Scientist: The target is the antitoxin HicB from Pseudomonadota: MNTMTHKGYTARIEFDERDAIFAGRILGTADVIGFHGETVAELRAAFEEAVDDYLATCAHIGKQPLKPVSGNMMLRVPPEVHLQAQIAAQAHGQSLNQWAAEVFRKAALA

The starting minibinder is: MKADEVILRPSPTERRRYTVAVLAGDRPLYLVVTGAESSEELIAAVLEEYRRAYGISEEEYEELRRFLRRRIRI

All structures and binding effects here are predicted by computation, not measured.

What does Y30F+V32T+E48R do to the binder?

Colleague: Predicted binding is about the same. Binder positions 30 and 32 keep their backbone hydrogen bonds to the target strand at V32, G34 and H36. F30 adds contact with target T57, T32 loses target E49, and position 48 stays peripheral. The starting design remains the template.

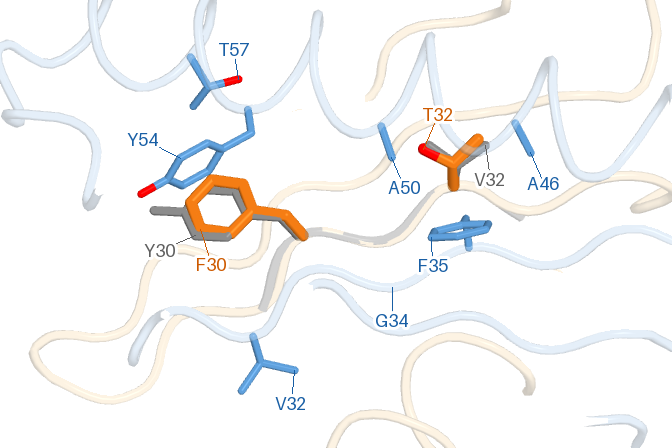
Y30F+V32T beside target F35, A50, Y54 and T57, with old side chains gray, new ones orange and target residues blue. In every panel, a dashed line is a polar contact in that particular model; the text counts only contacts that most of the models share.

Scientist: What about R17S+E48L?

Colleague: No real change is predicted, so the template stays. Serine gives up the arginine's salt bridge to target E49 and its contacts with A45 and A46, suggesting these are dispensable here. L48 makes no lasting contact.

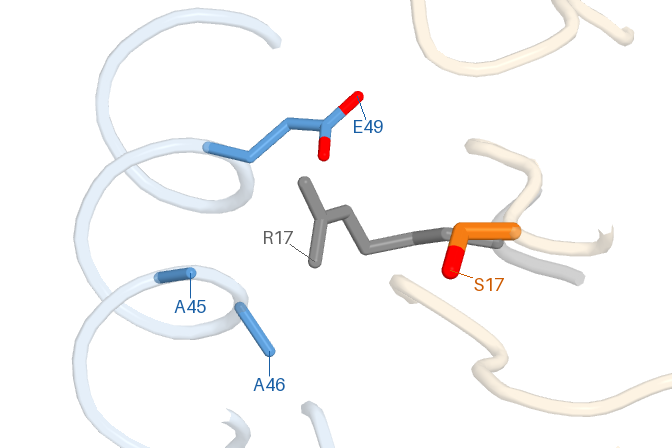
R17S beside target A45, A46 and E49.

Scientist: And E14R+V32L?

Colleague: That gives a predicted gain and becomes the template. Like valine, L32 lies against target F35, A46, E49 and A50, and its larger side chain may fill that mostly nonpolar patch better. Loop position 14 has no stable contact either way, but its charge reversal could also contribute.

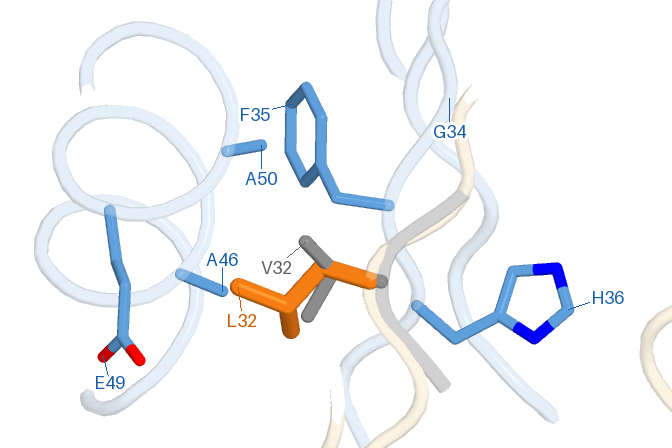
V32L among target F35, A46, E49 and A50.

Scientist: How does Y30I+L32A fare?

Colleague: It brings a large predicted loss, with no reliable placement of the binder. The template's Y30 rests on target D31, I33 and Y54, while L32 covers the patch around target F35. Shrinking both probably removes too much buried surface.

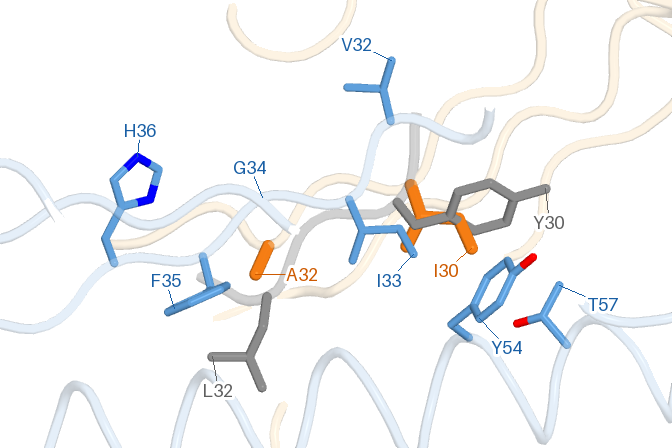
Y30I+L32A near target I33, F35 and Y54.

Scientist: What happens with R9F+Y54F?

Colleague: A gain is predicted, making this the template. F9 rests against target D53, replacing a salt bridge there and a hydrogen bond to T57. Binder F54 keeps the tyrosine's contact with target V32. The binder also shifts: its L31 takes over the backbone bonds that Y30 made to target V32 and G34, and its L29 now meets target D31, Y54 and T57. The new alignment may explain the gain, though neither mutation can be credited alone.

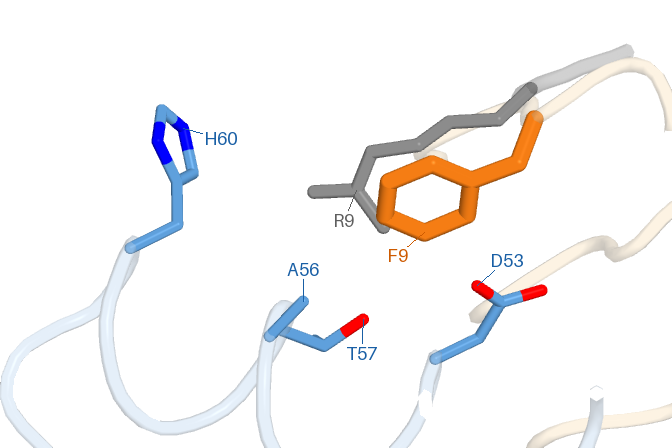
R9F beside target D53, A56, T57 and H60.

Scientist: What about L29Q+L31A?

Colleague: The predicted loss is large, and no convincing complex forms. Binder L29 lies on target Y54 and T57, and L31 on target A50, D53 and Y54. A polar amide and a lone methyl probably cover this helix face poorly.

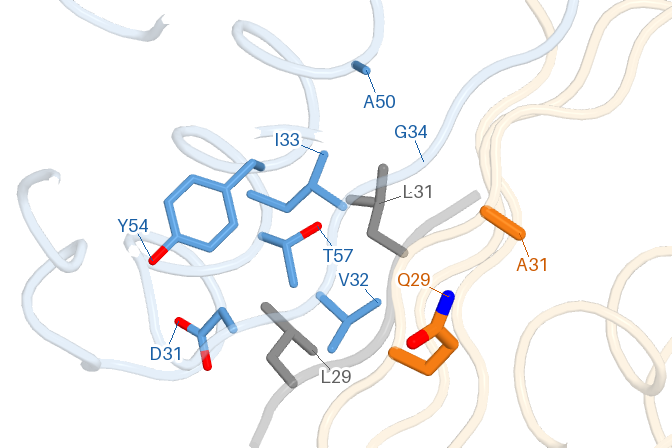
L29Q+L31A laid onto the template's pose, near target D31, A50, Y54 and T57.

Scientist: And I7M+L31Q+L32R?

Colleague: This mutant shows a large predicted loss, its position uncertain. Binder I7 only grazes the target, whereas L31 meets the target helix and L32 lies over target G34 and H36. Making both leucines polar is the likelier cause, since burying polar groups without partners is costly.

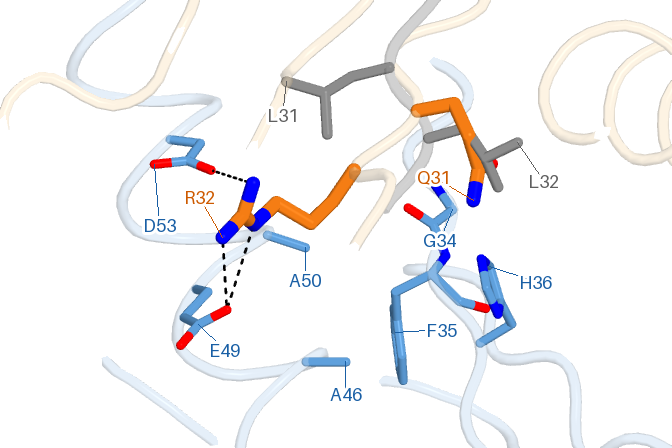
L31Q+L32R near target G34, H36, A50 and D53.

Scientist: What does F9I+L29E+L31A do?

Colleague: It causes a large predicted loss and leaves no dependable pose. It removes the ring beside target D53, trims binder L31, and puts a charge where L29 touches target D31 and Y54. Repulsion from that aspartate could compound the lost packing.

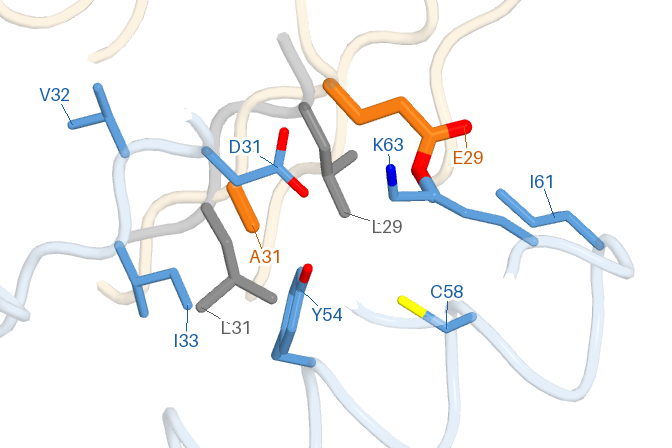
L29E+L31A near target D31, I33 and Y54.

Scientist: How about P28V+L31V+T34S?

Colleague: A large loss is predicted, with the binding mode unresolved. In the template, P28 touches target A30, L31 reaches the target helix, and T34 hydrogen-bonds to target H36. Valine may be too short at 31, but a looser loop or the missing threonine methyl could matter too.

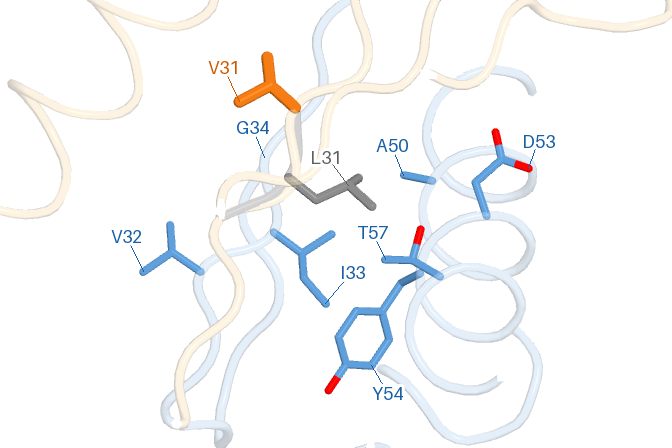
L31V near target I33, A50, D53 and Y54.

Scientist: And I7S+T34Q?

Colleague: That is a large predicted loss, without a trustworthy structure. Binder I7 only brushes target T57, H60 and I61, while T34 both leans on and hydrogen-bonds to target H36. Glutamine may fit poorly there, and replacing two beta-branched residues may weaken the binder's strands.

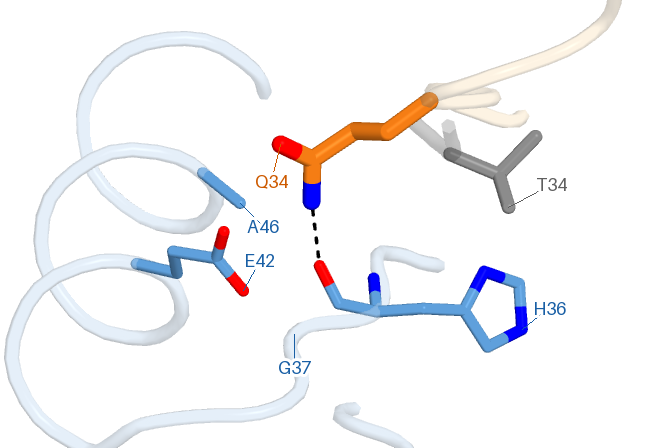
T34Q near target H36, G37, E42 and A46.

Scientist: What comes of L23D+L29N+T34H?

Colleague: A large predicted loss, and the binder cannot be placed with confidence. Its L23 contacts target I61 and its L29 target Y54 and T57, so polar replacements plausibly uncover that surface. Histidine may also disturb the hydrogen bond to target H36.

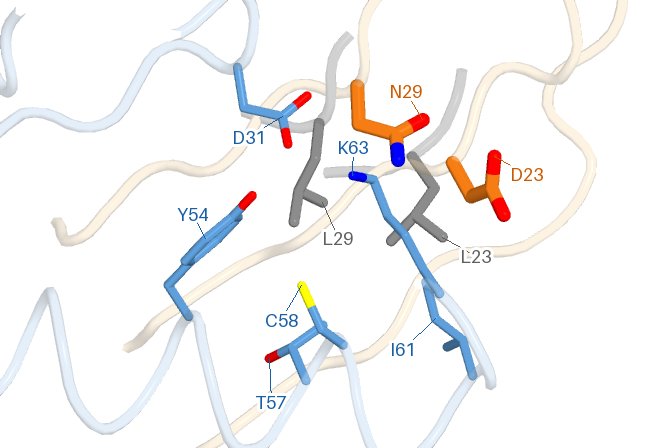
L23D+L29N near target D31, Y54, T57 and I61.

Scientist: What about L23I+L31I+G35L?

Colleague: This yields a predicted gain and is the new template. I23 keeps target I61 and adds T57. I31 retains its backbone bonds and target Y54, trading A50 and D53 for I33. L35 reaches target E38, where glycine had no lasting contact. Elsewhere, binder R14 forms a salt bridge with target E38, and binder E5 and I7 engage target H60. Broader packing probably helps, but the contributions are inseparable.

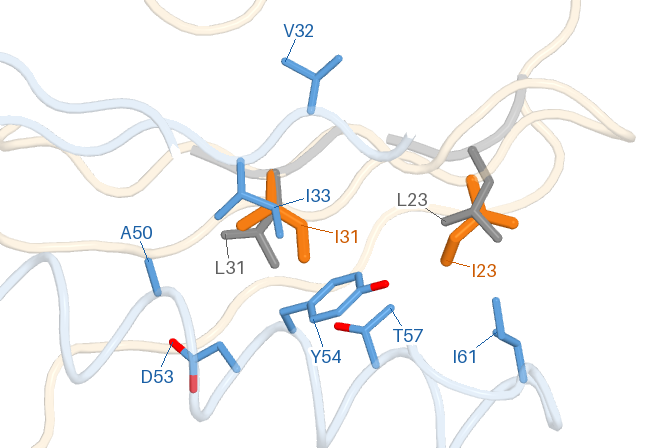
L23I+L31I among target I33, Y54, T57 and I61.

Scientist: And L29R+V33P+F54S?

Colleague: The prediction is a large loss, with no settled pose. Binder V33 pairs with the backbone of target G34 and H36, and proline lacks the amide hydrogen such pairing uses. Arginine also puts a charge in the closely packed position 29, and serine removes the ring against target V32. Any of these could be responsible.

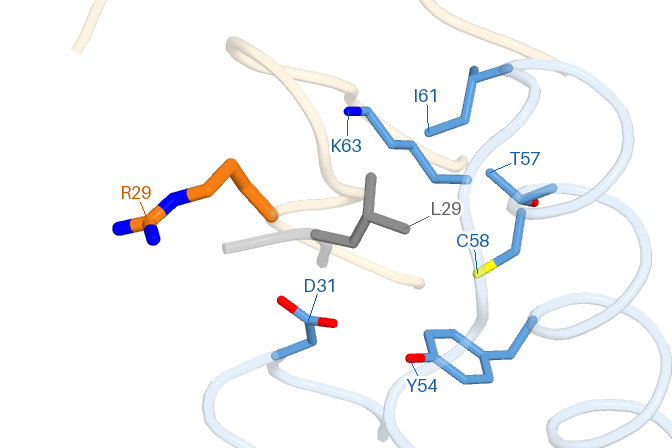
L29R near target D31, Y54, I61 and K63.

Scientist: How does R14Y+Y30L do?

Colleague: It is predicted to be neutral, so the template stands. Y14 forfeits salt bridges to target E38 and E42, but binder R16 picks up E38, perhaps compensating. L30 still touches target V32, suggesting that position needs no ring in this alignment.

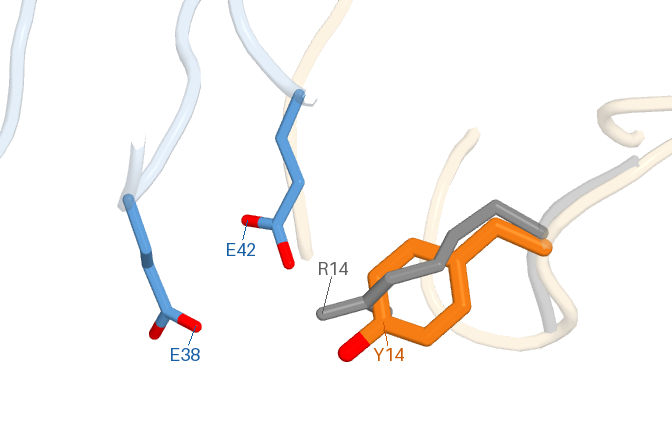
R14Y beside target E38 and E42.

Scientist: What about P28A+L29Y?

Colleague: It suffers a large predicted loss. Binder L29 nestles among target D31, Y54, T57, I61 and K63, with backbone hydrogen bonds to D31 and V32, whereas tyrosine merely skims those last two. Position 28 swaps target A30 for K63. The ring may be too bulky, or the loop may need proline's rigidity.

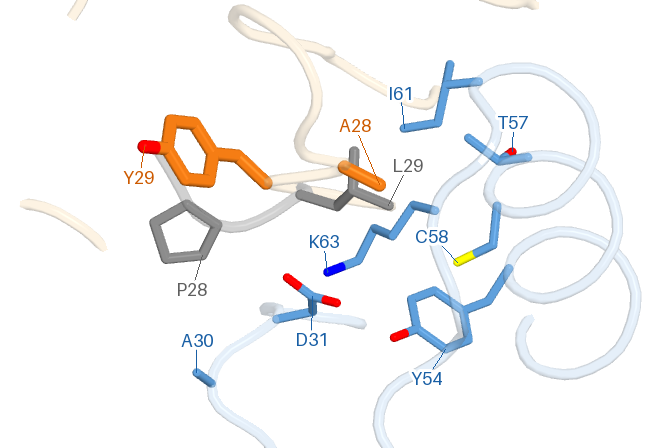
P28A+L29Y near target A30, D31, Y54 and K63.

Scientist: And E5R+F9Y?

Colleague: Predicted binding holds level, and the template is unchanged. R5 hydrogen-bonds to target H60 just as glutamate does. Y9 stays on target D53, exchanging contact with A56 for a hydrogen bond to T57, apparently an even trade.

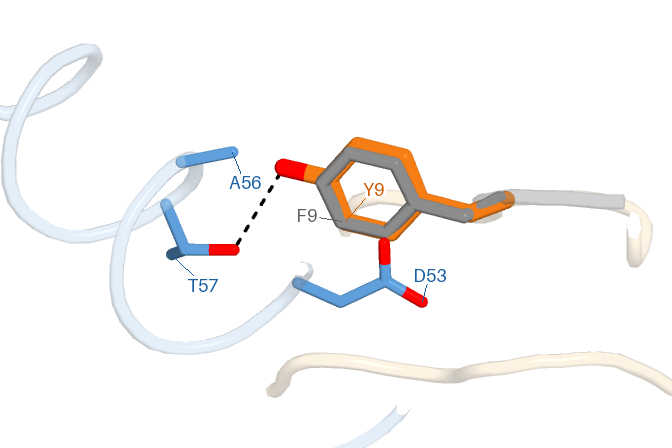
F9Y beside target D53, A56 and T57.

Scientist: What does F9R+V33S+L35A give?

Colleague: A predicted loss. R9 regains its salt bridge to target D53, and S33 keeps valine's backbone bonds and neighbours, target F35, A46 and A50. However, a hydroxyl probably suits that nonpolar patch less well. A35 also loses target E38, and binder R14 loses its salt bridges.

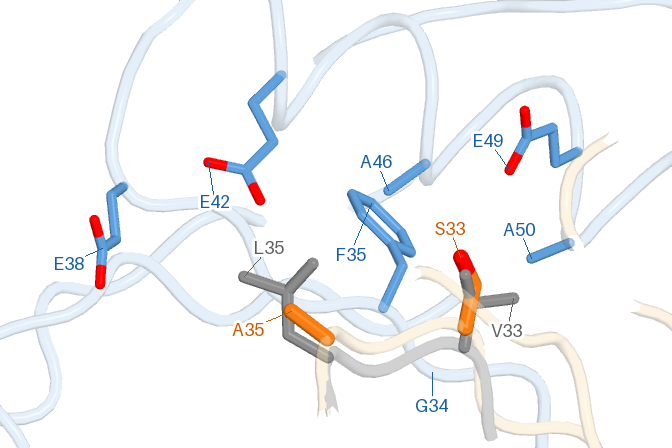
V33S+L35A near target F35, E38, A46 and A50.

Scientist: How about E5K+R14A+A21F?

Colleague: A large loss is predicted. K5 loses the hydrogen bond to target H60, and A14 the bridges to target E38 and E42. F21 touches target T57 as alanine does, but the binder shifts, breaking contacts with target D53, H60 and I61. The ring may wedge the surfaces apart.

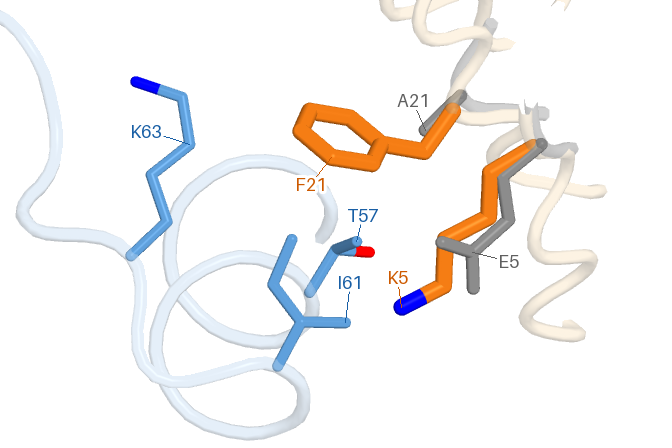
E5K+A21F near target T57, I61 and K63, with the old binder laid onto the new pose.

Scientist: And I31W+L35K?

Colleague: That produces a large predicted loss, with no credible bound arrangement. Tryptophan is probably too big for the place binder I31 occupies against target I33 and Y54. Lysine could in principle pair with target E38, but its own effect is unknown.

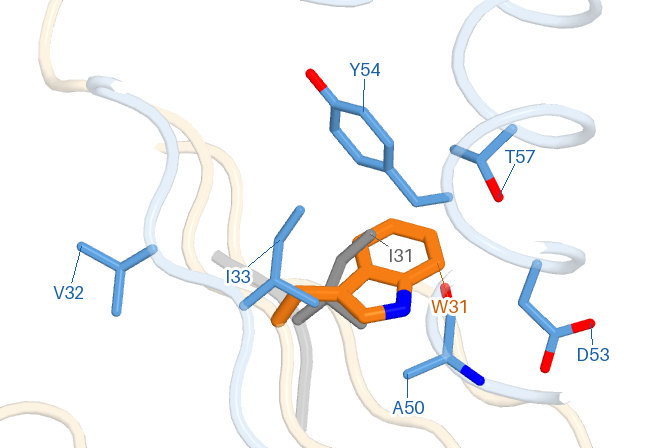
I31W near target I33, A50, D53 and Y54.

Scientist: Which design is best overall?

Colleague: The template carrying R9F+E14R+L23I+L31I+V32L+G35L+Y54F, a large predicted gain over the start. Its sequence is: MKADEVILFPSPTRRRRYTVAVIAGDRPLYILVTLAESSEELIAAVLEEYRRAFGISEEEYEELRRFLRRRIRI

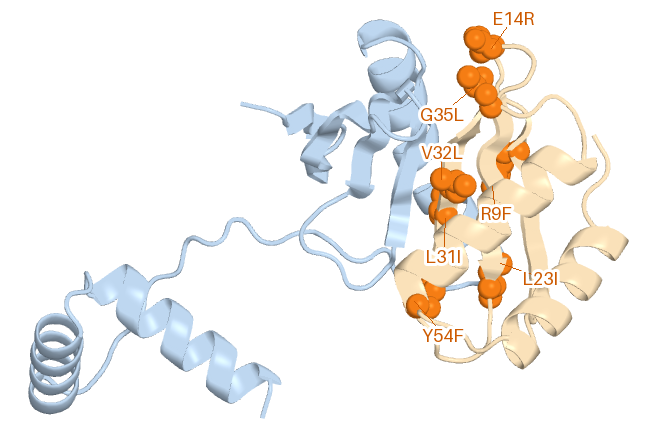
The final complex, with the target pale blue, the binder pale orange and side chains that differ from the start as orange spheres.

Scientist: What does this target want from a binder?

Colleague: The predictions favor backbone pairing with target V32, G34 and H36, supplied by binder positions 29, 31 and 33. Their side chains do best as medium-sized aliphatics: leucine at 29 against target Y54, T57 and I61, isoleucine or leucine at 31 beside target Y54, and valine at 33 on target F35, A46 and A50.

Around that core, the favored binder has an aromatic ring at 9, a small residue at 21, proline at 28, threonine at 34, and nonpolar residues at 23, 32, 35 and 54. Individual salt bridges at the rim appear replaceable. Because the mutations come in groups, these preferences are inferences, but the predictions argue against making the core polar, shrinking it, crowding it with large rings or putting proline in the paired strand.